Biochemist: The target is a GIY-YIG nuclease family protein from Acinetobacter: MAFYTVTYDLNKKKDYAKFQEGIVKVSSNRYVKCTLSQYVIQSSLTATQIRMALHGFADNDDSILVLKLDIREWSYVNLPETVPNWLQKATNVGN

The starting binder is a nanobody: QVQLVETGGGLVQPGGSLKLSCAASGSTFDDLLMGWYRQAPGKQRELVATMFITPSTISEDSVKGRFTISRDNAKNTVYLQMNSLKPEDTAVYYCNAIDLGAGLKNYWGQGTQVTVSS

Predicted structure:
Amino acid sequence: MAFYTVTYDLNKKKDYAKFQEGIVKVSSNRYVKCTLSQYVIQSSLTATQIRMALHGFADNDDSILVLKLDIREWSYVNLPETVPNWLQKATNVGN
Amino acid sequence: QVQLVETGGGLVQPGGSLKLSCAASGSTFDDLLMGWYRQAPGKQRELVATMFITPSTISEDSVKGRFTISRDNAKNTVYLQMNSLKPEDTAVYYCNAIDLGAGLKNYWGQGTQVTVSS
Repeated sequence: MAFYTVTYDLNKKKDYAKFQEGIVKVSSNRYVKCTLSQYVIQSSLTATQIRMALHGFADNDDSILVLKLDIREWSYVNLPETVPNWLQKATNVGN
Repeated sequence: QVQLVETGGGLVQPGGSLKLSCAASGSTFDDLLMGWYRQAPGKQRELVATMFITPSTISEDSVKGRFTISRDNAKNTVYLQMNSLKPEDTAVYYCNAIDLGAGLKNYWGQGTQVTVSS
């Protein structure tokens, strides 16, 4: 299991609900939505596998970036409290 | 439970071609992230090519332009077309499926031997 950030832009169709179904599937429901365009997920897949699978839940011209995270330090401002709560719980990292 | 059955391996001369097939059963084929891996003697298993339901595919650089992955959703089958075969392509080729509808369960076929030799 590894942590990834997924950053995306849906261009034409903008079916955000379908894209979230992809997020649920690639993460086995281990995710948090950080912003309108960003998730953090936990997955046993590689970044390439995550990107390829998510593209199946998006249009051909949509943009998707997947980065593997080594979360040991994080900071936030003006995010829902679900975000830091999820990060702390998933990584066992306290403030 | 996904079952994967590979066919199409064999002995071929350098420069020749083979087409491998992998028939999948036991799950919704559209939920399967399909891949071909290979393992040569004394080496670790390596990714050769992978694809999902869209035509987007990824192939390893050492086989790029020579191997093409494809799928036939009506037959629940994925293929690996291997052209311009070289002795270094000699390996056991494995079909892989990751079931996105079943918590990313990973399934492997039994493998098919490909031998490229004069």

Where does it sit?

Structural biologist: On a mostly helical target surface that includes K25, V26 and much of the stretch from T48 to F57, along with loop residue L45. Numbering is sequential along each chain, with no antibody scheme. All structures and binding outcomes here are computed rather than measured.

Biochemist: Is the design with L to F at position 100, in CDR3, a stronger binder?

Structural biologist: No, it is predicted to be far weaker. Binder L100 rests against target K25, while the phenylalanine version has no reliable pose. A rigid ring may fit poorly beside the lysine's hydrocarbon stem. The starting design remains the current lead.

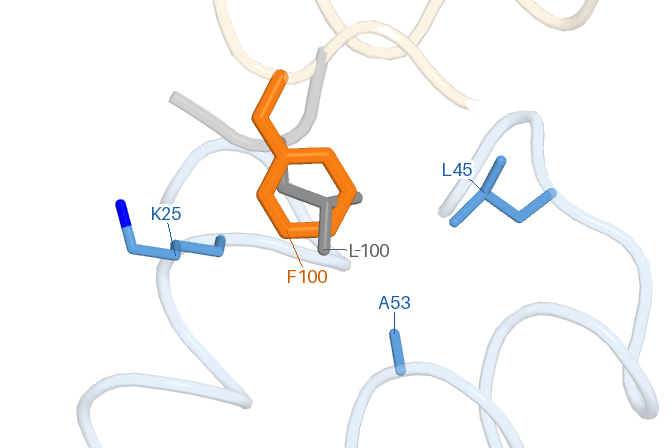
L to F at position 100 near target K25, L45 and A53, with the old side chain gray, the new orange and target residues blue. In every panel, a dashed line is a polar contact in that particular model; the text follows the consensus of the predictions, so the two can differ.

Biochemist: What do I to L at position 53, I to T at 98 and L to Q at 100 do to binding?

Structural biologist: They weaken predicted binding sharply. Binder I53, in CDR2, only grazes target G56, but in CDR3, I98 and L100 cover target L45 and K25. The mutant cannot be placed confidently, perhaps because both CDR3 contacts become polar.

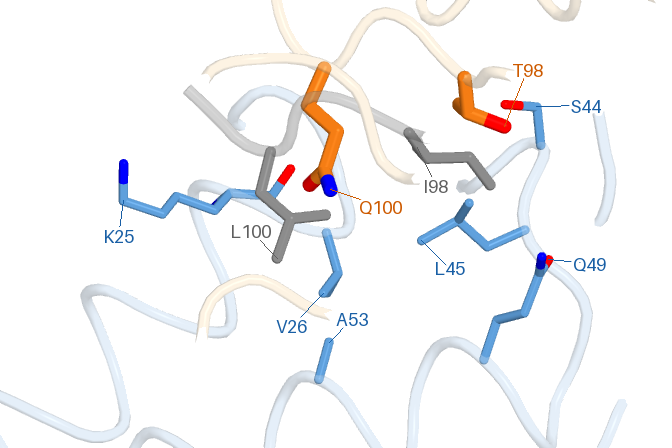
I to T at position 98 and L to Q at 100, near target K25 and L45.

Biochemist: Should I expect T to I at position 57, L to G at 104 and N to H at 106 to boost binding?

Structural biologist: No, expect a steep decline. Binder T57 brushes target M52 and N106 has no steady partner, whereas L104 lies against target V26 and L45. No dependable pose emerges, and losing that leucine is my main suspect.

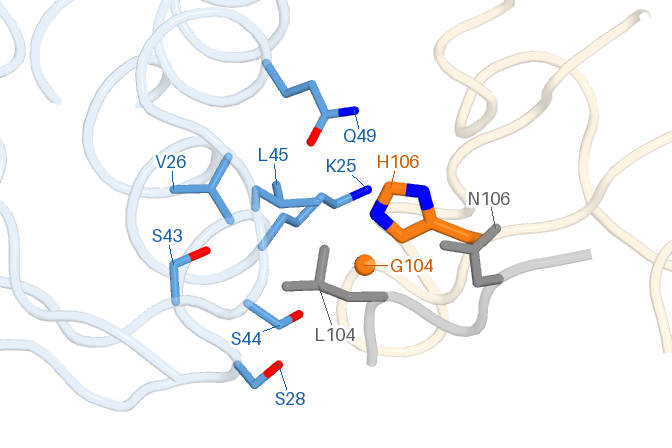
L to G at position 104 and N to H at 106, near target V26, L45 and Q49.

Biochemist: Is the effect of I to Q at position 98 on affinity positive, negative, or null?

Structural biologist: Strongly negative, in the prediction. Binder I98 meets target L45, and with glutamine the placement becomes uncertain. An amide is probably a poor partner for that nonpolar side chain.

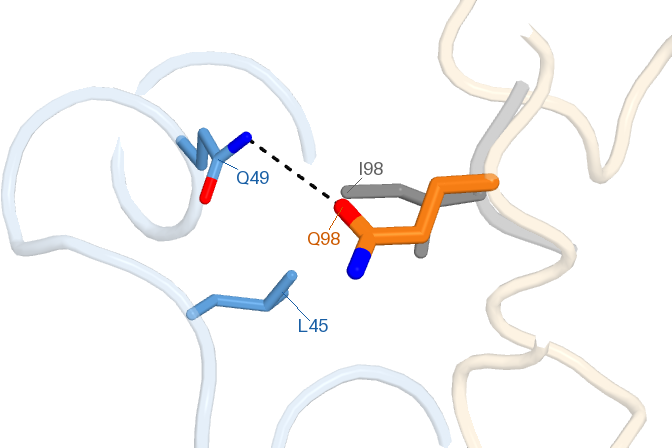
I to Q at position 98, near target L45 and Q49.

Biochemist: Good or bad for binding: F to W at position 52, I to P at 53 and L to G at 104?

Structural biologist: Very bad, as modelled. Binder F52 spreads over target M52, A53, G56 and F57. Tryptophan might crowd that patch and proline might distort CDR2, while glycine removes the L104 side chain. There is no trustworthy pose, and the causes cannot be separated.

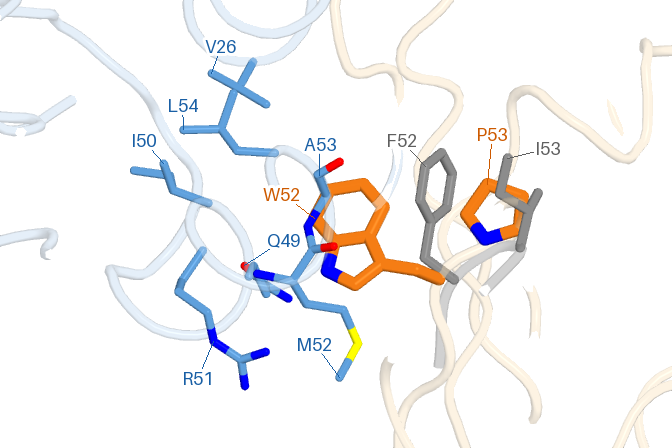
F to W at position 52 and I to P at 53, laid onto the earlier pose near target M52 and A53.

Biochemist: Does L to G at position 104 alone make a stronger binder?

Structural biologist: No, a far weaker one is predicted. Removing the side chain that bridges target V26 and L45 is enough to leave the pose unresolved, which suggests a hydrophobic anchor.

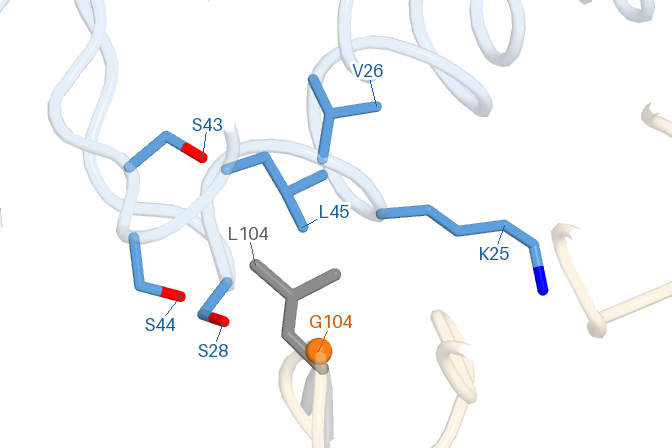
L to G at position 104, near target V26 and L45.

Biochemist: What does L to V at position 104 do to binding?

Structural biologist: It greatly weakens computed binding, again without a convincing pose. Valine is hydrophobic but shorter and branched nearer the backbone, so reaching target V26 and L45 seems to depend on shape too.

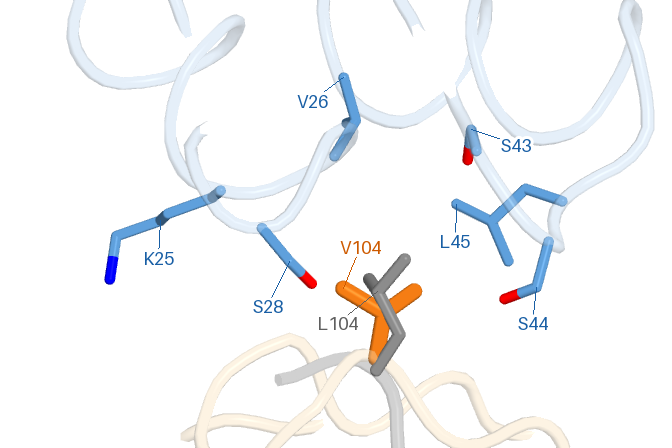
L to V at position 104, near target V26 and L45.

Biochemist: Should I expect L to D at position 33, in CDR1, to boost binding?

Structural biologist: No, expect a large drop. Binder L33 leans on target Q49, and the aspartate design finds no clear placement. Burying a charge without a compensating partner is probably costly.

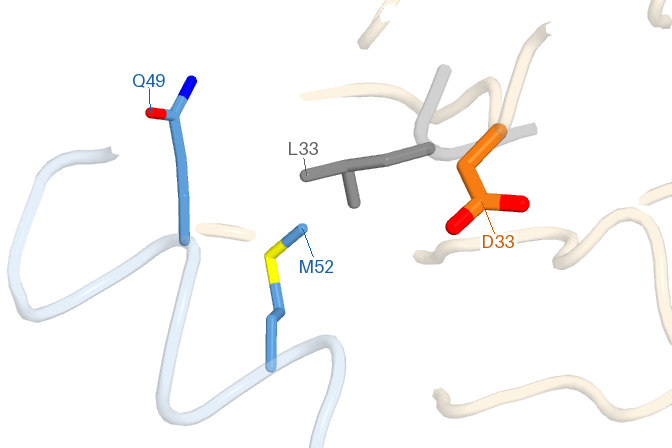
L to D at position 33, near target Q49 and M52.

Biochemist: Is the effect of P to V at position 55, in CDR2, positive, negative, or null?

Structural biologist: Positive for predicted affinity, so this becomes the current lead. Proline has no lasting contact, whereas valine nestles against target M52 and H55. Binder T57 also gains a hydrogen bond to target R51 and contact with M52. In exchange, binder F52 and I58 leave target M52, and I58 leaves T48. Replacing proline may let the loop settle differently.

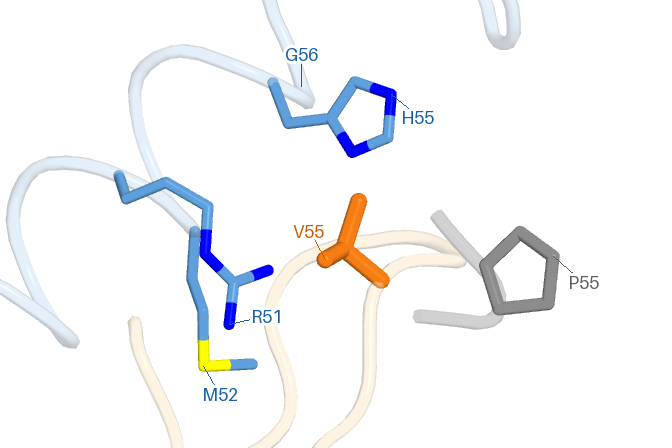
P to V at position 55, near target R51, M52 and H55.

Biochemist: Good or bad on that new lead: F to I at position 52, T to R at 57 and L to Y at 100?

Structural biologist: Predicted to be very bad, with no secure pose. Arginine replaces a hydrogen bond partner of target R51 with a like charge. Isoleucine removes the ring over target A53, G56 and F57, and tyrosine adds one beside K25. Any of these could contribute.

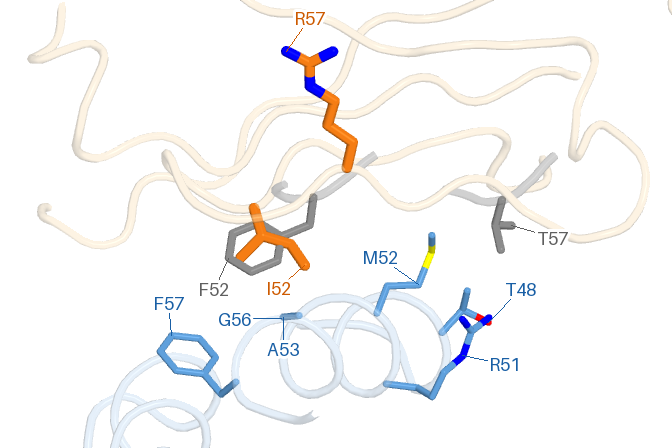
F to I at position 52 and T to R at 57, near target R51, A53 and F57.

Biochemist: Is the design with F to L at position 52, I to L at 53 and V to L at 55 a stronger binder?

Structural biologist: No, it is modelled as much weaker. The pose shifts: binder L52 only skims target M52, A53 and G56, while L53 and L55 hold no steady contact. Binder T57 loses target R51 and M52, and a new hydrogen bond from framework Y37 to target Q49 apparently cannot compensate.

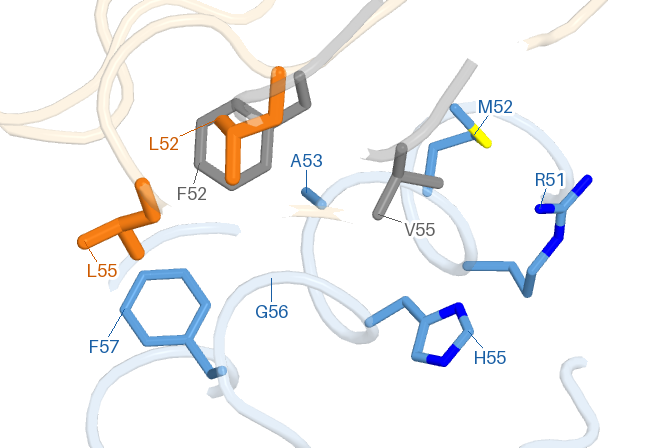
F to L at position 52 and V to L at 55, near target M52, H55 and G56.

Biochemist: What do F to Y at position 52, V to Y at 55 and L to E at 100 do to binding?

Structural biologist: They weaken it severely in the prediction, and the nanobody sits differently. Binder Y55 moves to target K25, V26, L45 and A53, E100 to T48 and M52, and Y52 to Q49, M52 and A53. The original arrangement may not accommodate these side chains together.

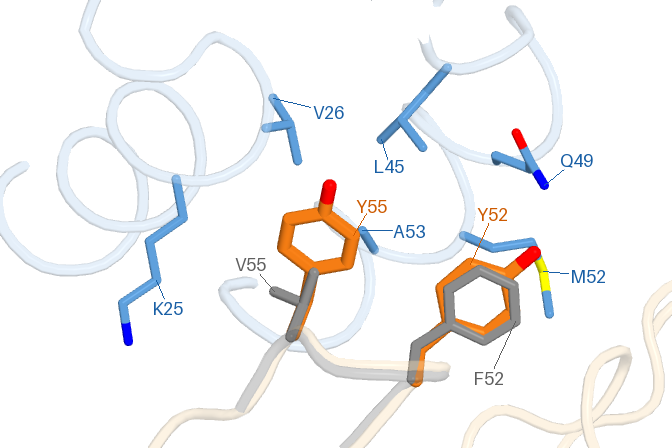
V to Y at position 55 and F to Y at 52, with the old binder laid onto the new pose near target V26, L45 and M52.

Biochemist: Should I expect S to D at position 56 to boost binding?

Structural biologist: No, expect a decline. Serine hardly reaches target M52, while aspartate forms a salt bridge with R51 and a hydrogen bond to H55. Binder I58 regains target M52, but V55 and T57 lose it, and T57 loses its bond to R51. The new contacts seem to displace more useful ones.

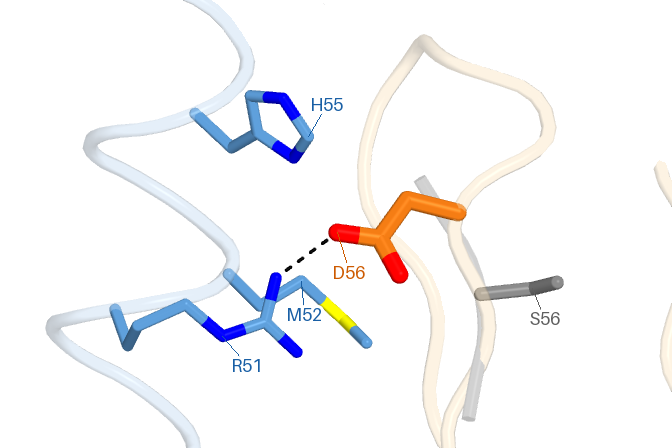
S to D at position 56, near target R51, M52 and H55.

Biochemist: Positive, negative, or null for affinity: T to D at position 28, D to L at 31 and T to E at 57?

Structural biologist: Positive, as computed, and all three join V55 in the current lead. Binder E57 turns the hydrogen bond with target R51 into a salt bridge while still touching M52. In CDR1, L31 trades a salt bridge with target K25 for packing against it, and position 28 still has no steady partner. Binder I53 also settles onto target G56. Glutamate's charge and reach plausibly help, but no mutation is isolated.

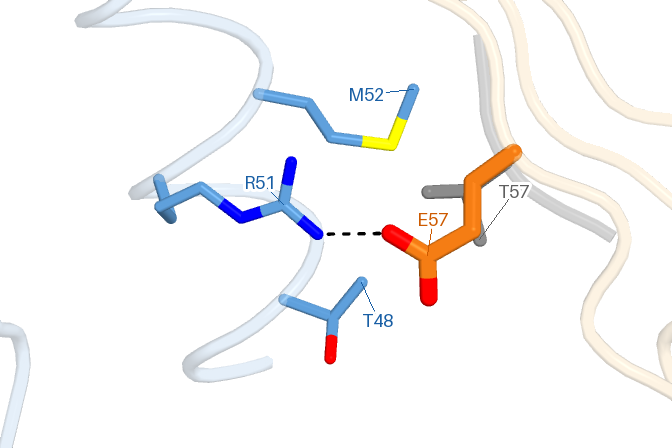
T to E at position 57, near target T48, R51 and M52.

Biochemist: Good or bad for binding: L to I at position 33, S to T at 56 and G to A at 103?

Structural biologist: Bad, by prediction. Binder residue 33 switches from target Q49 to L45, and E57 adds contact with target T48. Positions 56 and 103 still just graze target M52 and S28, respectively. Uncovering Q49 may be the cost.

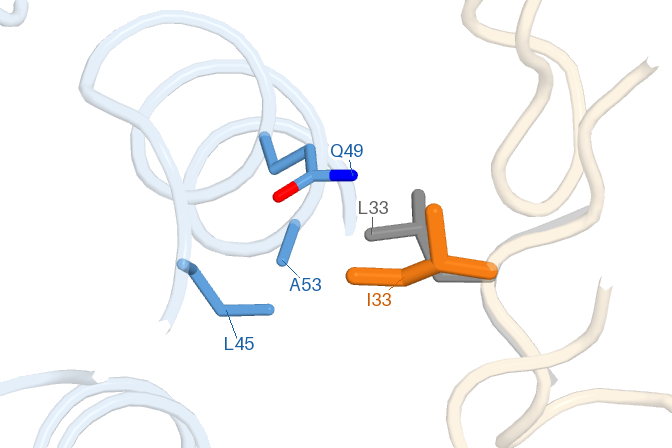
L to I at position 33, near target L45, Q49 and A53.

Biochemist: Do F to L at position 52, L to F at 100 and L to G at 104 make a stronger binder?

Structural biologist: No, predicted binding is far weaker, and the pose is uncertain. Leucine offers less surface to target A53, G56 and F57. The two CDR3 mutations, facing target K25, V26 and L45, each harm the starting design on their own.

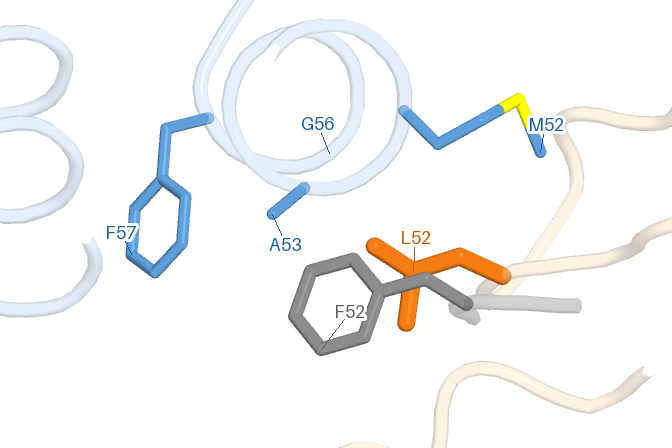
F to L at position 52, near target A53, G56 and F57.

Biochemist: What does S to D at position 56 do now that E57 is next door?

Structural biologist: It weakens modelled binding here too. Binder D56 engages target R51 and H55, but E57 loses R51 and M52, and I53 leaves G56. Binder L33, F52 and I58 gain contact with target M52, without rescuing the design. The neighboring acids may compete for one arginine.

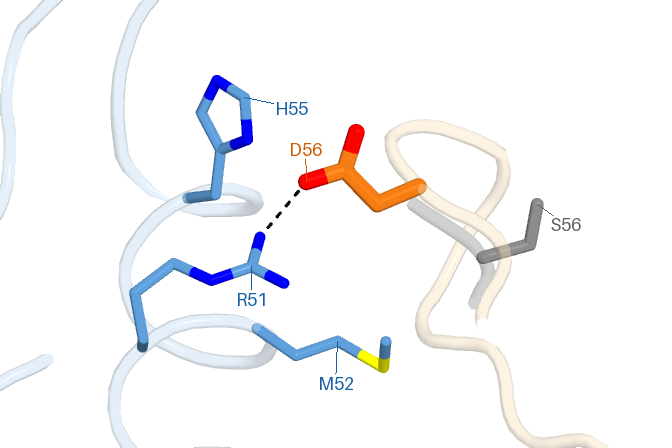
S to D at position 56, beside target R51, M52 and H55.

Biochemist: Should I expect a boost from L to G at position 33, I to V at 53 and S to D at 56?

Structural biologist: No, expect a major decline, with no reliable placement. Glycine removes the side chain against target Q49 and valine shortens the one against G56, probably compounding the aspartate's cost.

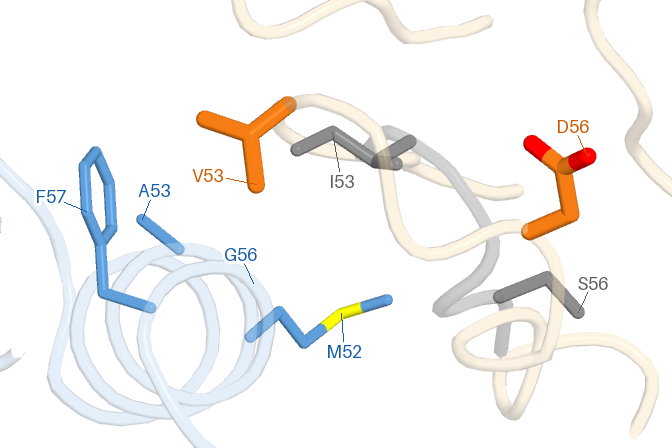
I to V at position 53 and S to D at 56, near target M52 and G56.

Biochemist: Is the effect of T to I at position 50, F to M at 52 and V to I at 55 positive, negative, or null?

Structural biologist: Positive for predicted affinity, making this the current lead. Binder I50 keeps threonine's contact with target M52 and adds Q49, while I55 keeps target M52 and H55 and adds N60. The binder's new methionine lies against target M52 and A53, giving up G56 and F57. Elsewhere, binder L33 reaches target M52, I98 reaches Q49, and Y37 hydrogen-bonds to Q49. Fuller packing along the helix may explain the gain, which belongs to the mutations jointly.

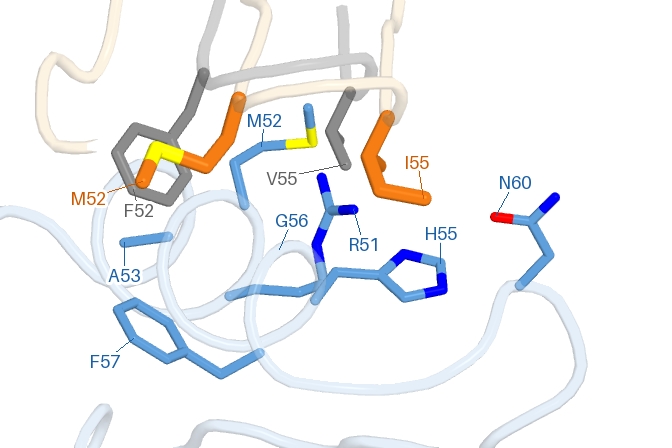
V to I at position 55 and F to M at 52, near target M52, H55 and N60.

Biochemist: Which design is best overall?

Structural biologist: That one, with a confident modelled interface and far better predicted binding than the start. It carries D28, L31, I50, M52, I55 and E57: QVQLVETGGGLVQPGGSLKLSCAASGSDFDLLLMGWYRQAPGKQRELVAIMMITISEISEDSVKGRFTISRDNAKNTVYLQMNSLKPEDTAVYYCNAIDLGAGLKNYWGQGTQVTVSS

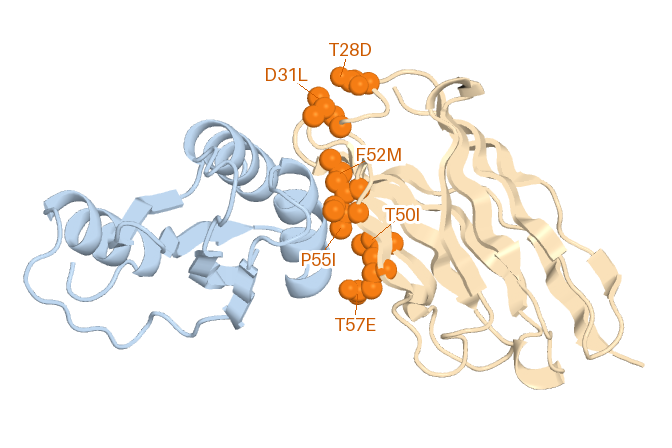
The final complex, with the target pale blue, the binder pale orange and side chains that differ from the start as orange spheres.

Biochemist: So what does this target want from a binder?

Structural biologist: The predictions favor mostly aliphatic packing with one well-placed acid. In CDR3, that means I98 against target L45 and Q49, L100 against K25 and A53, and L104 across V26 and L45. Around target Q49, M52 and H55, they favor binder L33 and a branched valine or isoleucine at 55. Binder E57, paired with target R51, is supported only as part of a combination, as are L31, I50 and M52.

They disfavor shrinking binder L104, or placing phenylalanine at 100, glutamine at 98 or aspartate at 33. They also disfavor aspartate at 56, whose salt bridge comes at the expense of position 57's hold on target R51 and M52.